Reshaping a nanobody against a bacterial growth inhibitor

A leucine on a loop of our target, a bacterial growth inhibitor, sits among the aromatic side chains of a designed nanobody. We will explore the surface around it by mutating the nanobody, always working from the best design so far. Every structure and outcome here is a computed prediction, and no binding has been measured.

The target sequence: MTSITIYDAGDLVLVAFPHTVGTVATYRPALVIVDNGDSDVLLARVTTQIHQSPYDILISDWRGAGLLAPSVLRLHKLATLEKSLVRRRLGSLQRIDRSSVSEAFGRMLGNW

The starting binder: EVQLVESGGGLVQAGGSLRLSCVASGITIGTDTMAWYRQPPGNERDWVATIYGSQTYYADSVKGRFTVSRDNAKNTLYLQMNSLEPEDTATYYCWDYKTYIWGQGTLVTVSS

Folding the sequences together gives this model.
């Protein structure tokens, strides 16, 4: 039978985007925010473009997280995607970067 | 078929310069993120430089000496390497962020 992979909050995953202009699949890393055990997963965007908005986090230990280049977490860029789009797990955020994410989400929710 | 083919490696004296080329086929390199990596003998492949649009980023060890650029008309990514040191000896790889495709590598040997 098919099995559903369960990801942990803080995991970095590689997401496939099979429909693009042309026939070539493209991929992007993303940060797992929550996996509730069903066929979808809540993700935050990861990019190599430097951004400095209030909810952008420059990843301090991108190598330890399994990323290939210096990267930024865009915590206000959230999406729920089907797990079938996740190609593989790249690694997990290290403690210092997890603390930054937790602090940033606290600030974001403080405006509610 | 998407391919990245590096060239321009060779033997160079310390203090010298080389320009590496990475010709893409099967994709248009456009303005999306591309990067250079290097693998010194007996070591892991590690990040050297990234270009996204007009933005460029460099590892501390090469900052000020290496320049990444691209020529969209020739569908080619470049790495200009100046003030080369023996520790720059490595196989250099071109990498495309969107397709996760690597080139085959080109060997640079810097002699003292």

Numbering runs sequentially along each chain and follows no antibody scheme.

We begin in the binder's CDR1, where G26 grazes target V24. Could G to S at position 26 weaken the interaction? Unlikely; predicted binding stays similar. Serine makes the same glancing contact, and the glycine stays.

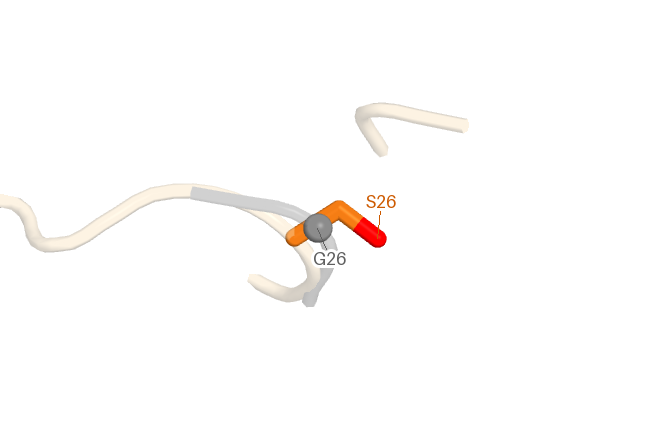
G to S at position 26, with the old residue gray and the new orange; target residues, blue elsewhere, are too distant to draw. Throughout, dashed lines are the polar contacts of just the one model drawn; the text counts only contacts that most of the models share.

Binder Y52, in CDR2, hydrogen-bonds to and lies against target Q49. Binder Y97, in CDR3, rests on target P29 and T48, while binder I27 has no stable contact. What is the effect of I to V at position 27, Y to K at position 52 and Y to M at position 97? Strongly negative, by prediction. No reliable complex emerges, so we cannot single out a cause.

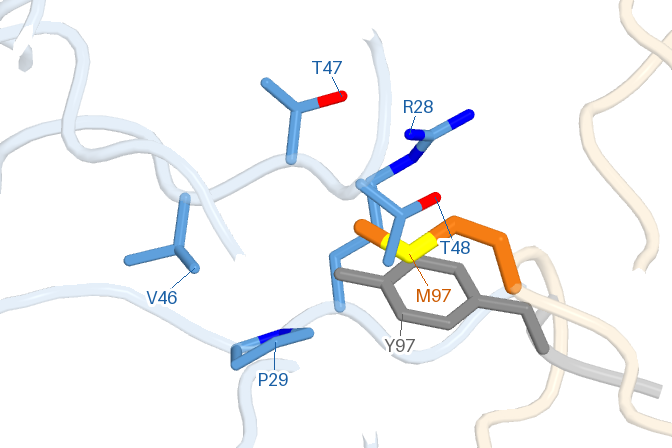
Y to M at position 97, near target P29 and T48.

In CDR3, binder Y100 lies against target L14, Y27 and L68, our opening leucine. Does Y to L at position 100 make a stronger or weaker binder? It is predicted to be far weaker, with no dependable docking position. Leucine is hydrophobic too, so this patch probably needs the breadth of a ring.

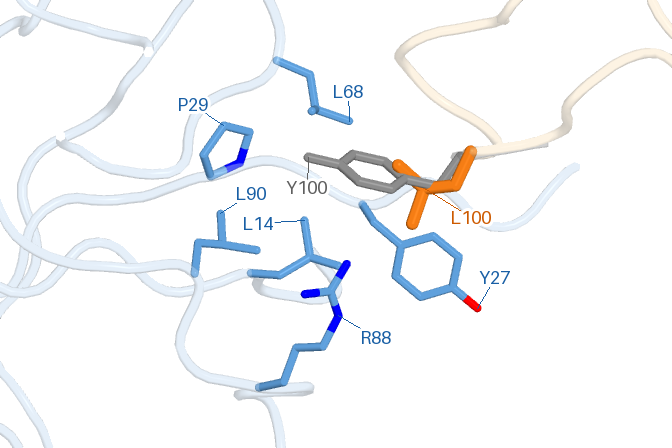
Y to L at position 100, near target L14, Y27 and L68.

Binder Y52 still meets target Q49, binder Y97 covers target P29 and T48, and binder T99 brushes target V24, A25 and Y27. What would you anticipate from Y to L at position 52, Y to F at position 97 and T to I at position 99? A steep predicted decline. The complex is too uncertain to show which mutation matters.

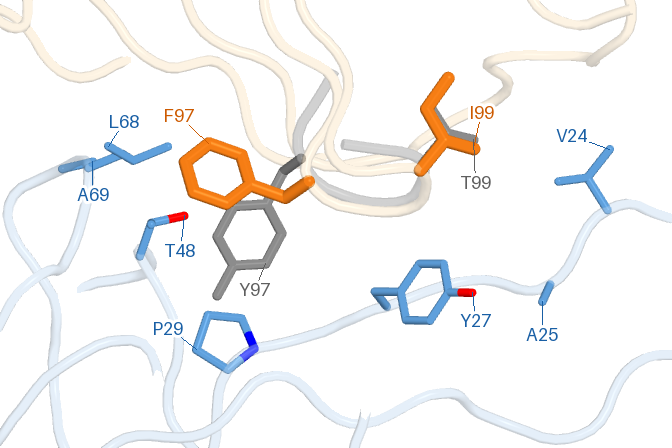
Y to F at position 97 and T to I at position 99, near target V24, P29 and T48.

Could Y to N at position 52, beside target Q49, with Y to L at position 100, on the target's L68 patch, weaken the interaction? Yes, severely, in the prediction. Again no convincing complex forms. The leucine was damaging alone, so we learn little about the asparagine.

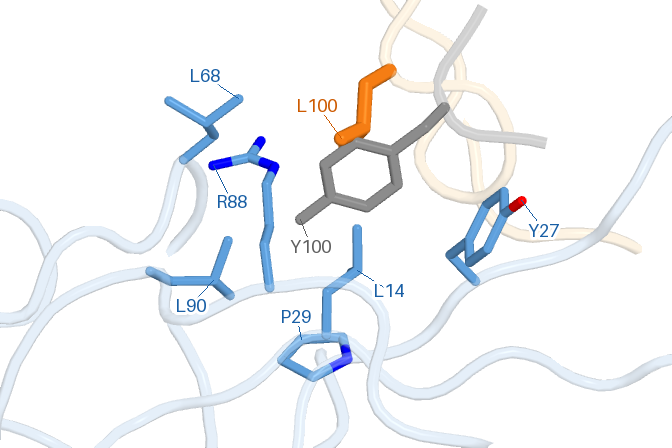
Y to L at position 100, with target L14, P29 and L68.

In CDR2, binder Y57 leans on target I50 and hydrogen-bonds to its backbone. What is the predicted effect of Y to R at position 57? Positive. Arginine gives up the hydrogen bond but reaches both I50 and P70 on the target, perhaps because its long, flexible stem can lie across them. This mutant becomes the best design so far.

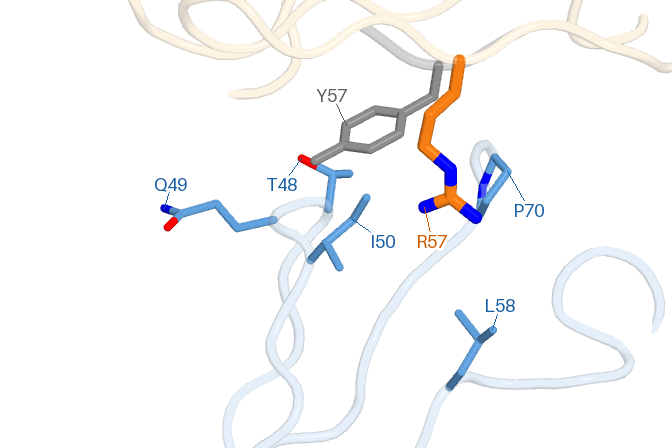
Y to R at position 57, near target I50 and P70.

Binder R57 now spans those residues, and binder Y100 covers the target's L68 patch. Binder K98 touches target T26 and pairs backbones with target Y27. Do R to Q at position 57, K to R at position 98 and Y to W at position 100 give a stronger or weaker binder? Stronger, as modelled, and all three carry forward. In the binder, Q57 makes only light contact, R98 keeps the lysine's contacts, and W100 extends to target P29. The larger ring may fill the patch better, though its contribution is not isolated.

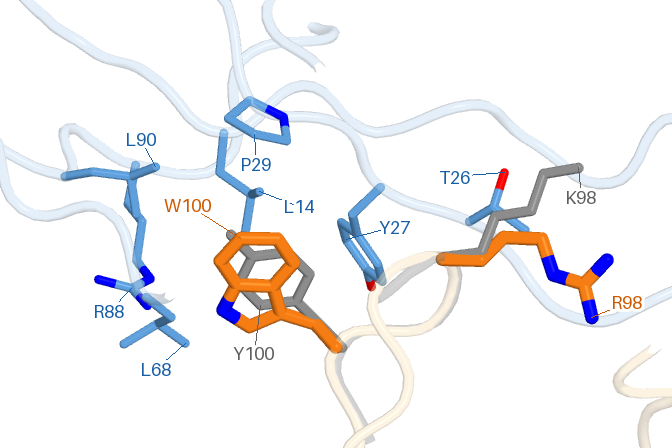
Y to W at position 100 and K to R at position 98, near target L14, T26, P29 and L68.

What would you anticipate from Y to T at position 52, where the tyrosine rests on target Q49 and hydrogen-bonds to it? A predicted improvement, and we keep it. Threonine only skims target T48 and Q49, and the salt bridge from binder D46 to target R63 disappears. The contacts do not explain the gain, although a small residue may let the surfaces settle together more easily.

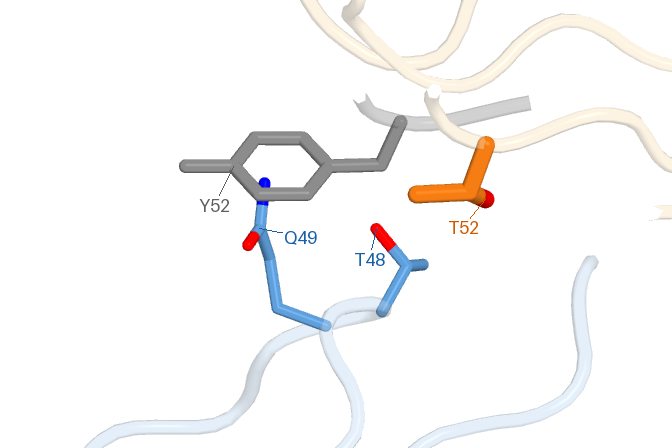
Y to T at position 52, beside target T48 and Q49.

In the binder's CDR2, T50 grazes target A69 and P70, and binder Q55 grazes target I50. Binder R98 lies along target T26 and Y27. Could T to Y at position 50, Q to A at position 55 and R to Y at position 98 weaken the interaction? Yes, a large loss is predicted. Binder A55 has no lasting contact, yet binder Y50 hydrogen-bonds to the backbone of target T48, and binder Y98 adds target R28. Extra contacts need not mean a better design.

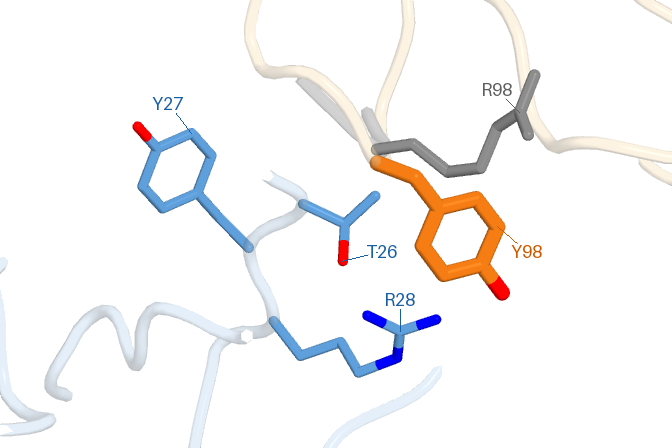
R to Y at position 98, beside target T26, Y27 and R28.

Binder W95 presses on target L68, while binder W100 now covers target L14, P29, L68 and L90. What is the effect of W to I at position 95 with W to F at position 100? Sharply negative, as computed, with no trustworthy bound arrangement. Shrinking both side chains probably leaves the hydrophobic patch poorly covered.

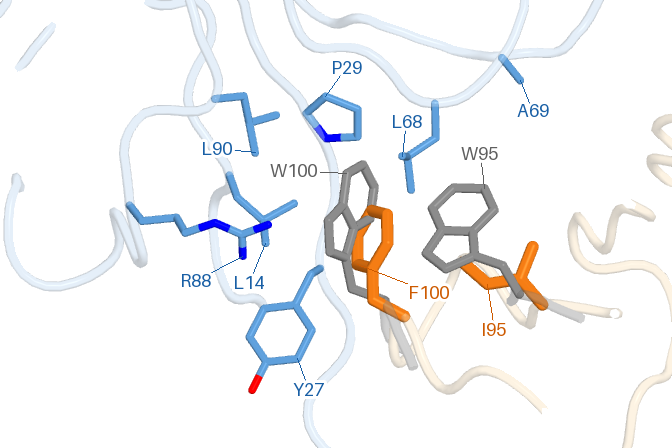
W to I at position 95 and W to F at position 100, near target L14, L68 and L90.

Binder T50 sits lightly by target A69 and P70, as binder T99 does by target V24, A25 and Y27. Do T to R at position 50 and T to H at position 99 make a stronger or weaker binder? Weaker, by prediction. The arginine hydrogen-bonds to the backbone of target T48, and the histidine rests on target V24. Accommodating their bulk may cost more than these contacts return.

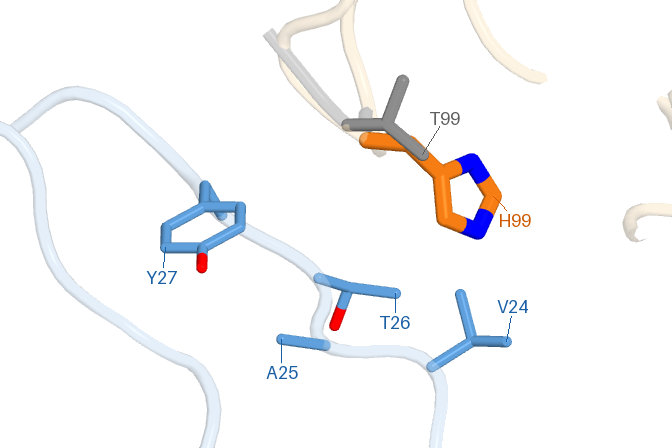
T to H at position 99, near target V24, A25 and Y27.

What would you anticipate from W to I at position 100, where the ring meets target L14, P29, L68 and L90? A large predicted decline. Isoleucine sits firmly against only target Y27. As with leucine earlier, an aliphatic side chain seems too small to span the patch.

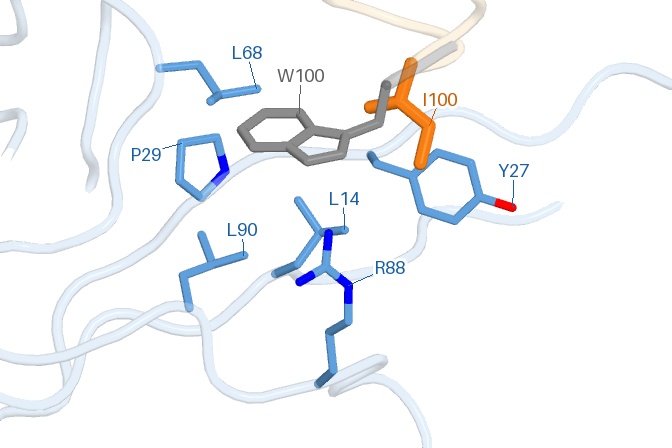
W to I at position 100, near target L14, Y27, L68 and L90.

Binder Y97 covers target P29 and T48, and binder R98 follows target T26 and Y27. Could Y to R at position 97 with R to K at position 98 weaken the interaction? Yes, it is expected to weaken greatly. Binder R97 keeps target P29 and hydrogen-bonds to the backbone of target V46, while binder W100 loses target L90. The lysine preserves its position's contacts, so suspicion falls, without proof, on the new charge beside a nonpolar patch.

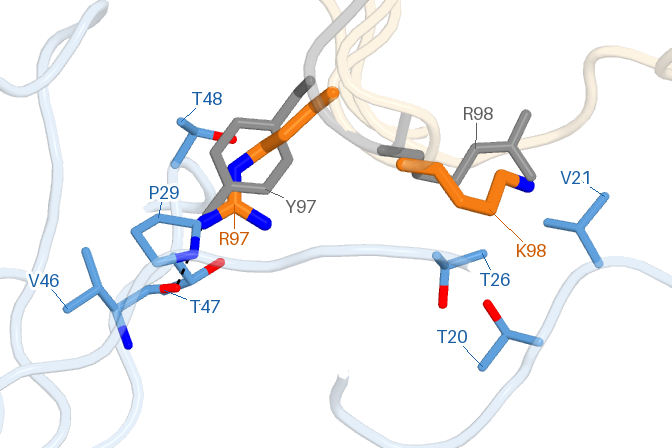
Y to R at position 97 and R to K at position 98, near target T26, P29 and V46.

Binder W95 and W100 flank target L68, and binder R98 touches target T26. What is the effect of W to M at position 95, R to F at position 98 and W to F at position 100? Heavily negative, in the prediction. Binder M95 retains target L68, binder F98 shifts to target R28, and binder F100 loses target P29 and L90. Reduced coverage is again plausible, though the mutations cannot be separated.

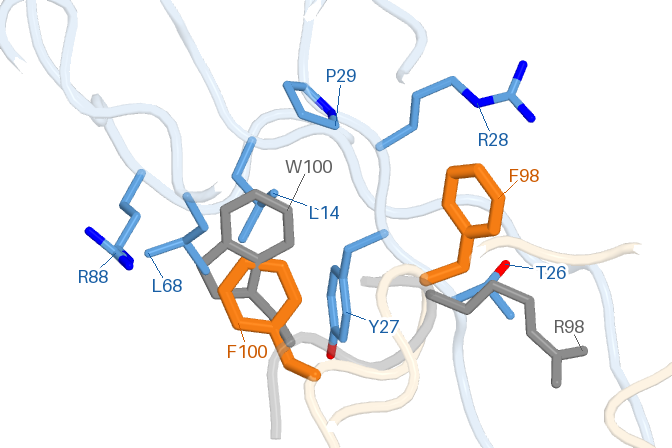
W to F at position 100 and R to F at position 98, near target L14, R28 and L68.

Binder T52 only just reaches target T48 and Q49. Is the mutant with T to D at position 52 a stronger or weaker binder? Much weaker, as modelled, even though aspartate hydrogen-bonds to target T48 and the backbone of target Q49. Stripping water from a carboxylate may cost more than these neutral partners repay.

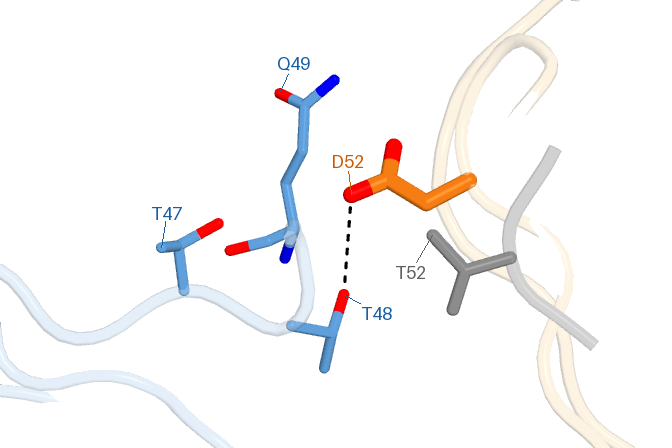
T to D at position 52, beside target T47, T48 and Q49.

Binder T52 skims target Q49, binder A59 brushes target R63, and binder R98 leans on target T26. What would you anticipate from T to D at position 52, A to M at position 59 and R to F at position 98? A major predicted decline. The aspartate bonds as before, the methionine finds no stable partner, and the phenylalanine adds target R28. The aspartate alone could account for the loss.

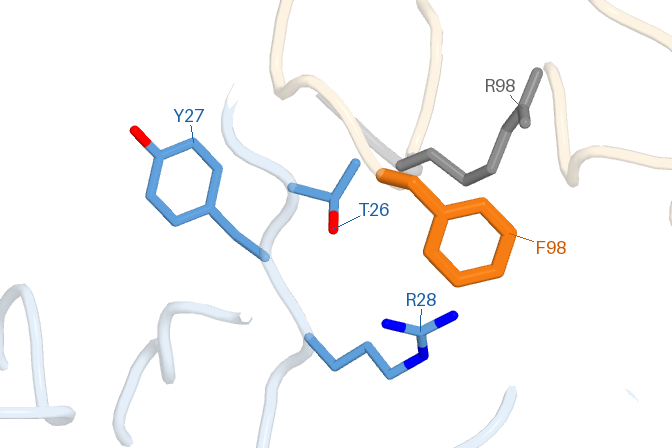
R to F at position 98, beside target T26, Y27 and R28.

Could T to L at position 52, replacing that light touch on target T48 and Q49, weaken the interaction? Yes, predicted binding falls. Leucine presses against target Q49, while binder Q57 loses its hold on target P70. As with tyrosine, bulk here may keep neighboring residues from seating well.

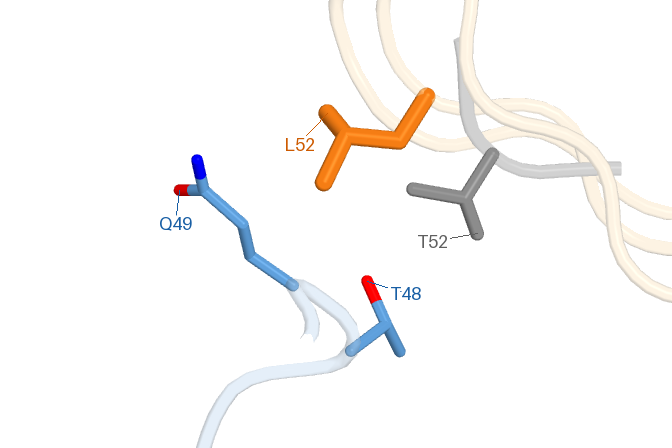
T to L at position 52, beside target T48 and Q49.

Binder Y97 lies across target P29 and T48. What is the predicted effect of Y to S at position 97? Neutral. Serine merely grazes target Y27, suggesting that the ring contributes less than its contacts imply. The best design so far keeps its tyrosine.

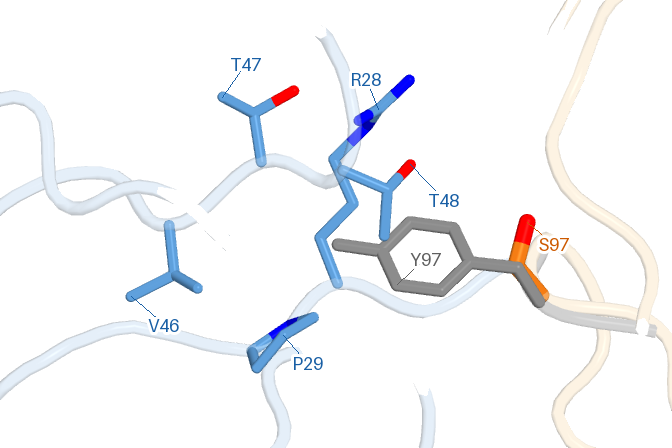
Y to S at position 97, near target P29 and T48.

Binder G26 brushes target V24, and binder Q55 brushes target I50. Do G to L at position 26 and Q to R at position 55 give a stronger or weaker binder? Stronger, by prediction, and both are kept. The leucine remains at the fringe, while the arginine settles against target I50. That packing may explain the gain, but neither mutation is tested alone.

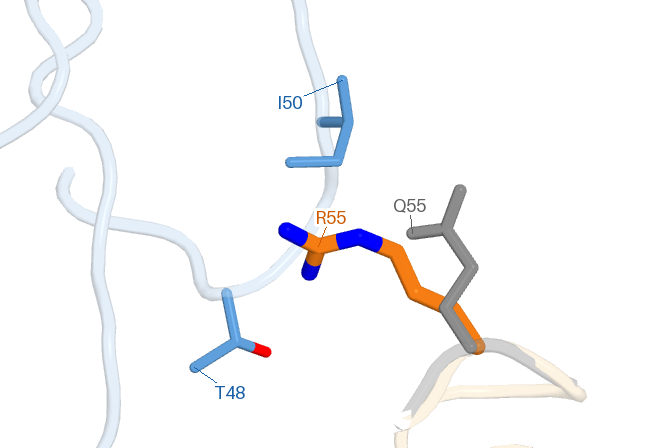
Q to R at position 55, near target T48 and I50.

This mutant is the best design overall, predicted to bind far better than the start and with a confidently modelled interface. Its changed residues are L26, T52, R55, Q57, R98 and W100.

The final binder: EVQLVESGGGLVQAGGSLRLSCVASLITIGTDTMAWYRQPPGNERDWVATITGSRTQYADSVKGRFTVSRDNAKNTLYLQMNSLEPEDTATYYCWDYRTWIWGQGTLVTVSS

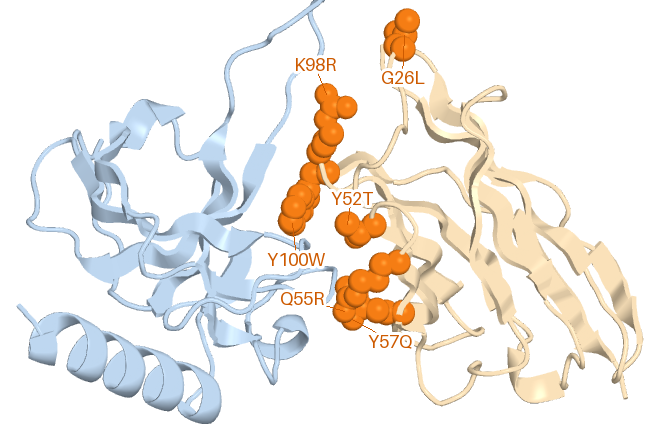
The final complex, with the target pale blue, the binder pale orange and side chains that differ from the start as orange spheres.

So what does this target want? The predictions favor a broad aromatic ring at binder position 100, with tryptophan covering target L14, P29, L68 and L90. Binder W95 and Y37 also surround target L68, and binder position 98, arginine or lysine in every retained design, pairs backbones with target Y27. Binder T33 holds target T48, and binder W47 lies on target W62, R63 and P70, though these two, like binder Y37, are never varied.

Along the binder's CDR2, the predictions favor a small, uncharged threonine at position 52 and a long side chain, such as arginine at 55 or 57, against target I50. Binder position 97 accepts tyrosine or serine. They disfavor leucine or isoleucine at binder position 100 and aspartate or bulk at 52. Less certainly, since those mutations come in combinations, they also disfavor large residues at binder position 50, smaller ones at 95, arginine at 97 and aromatic rings at 98.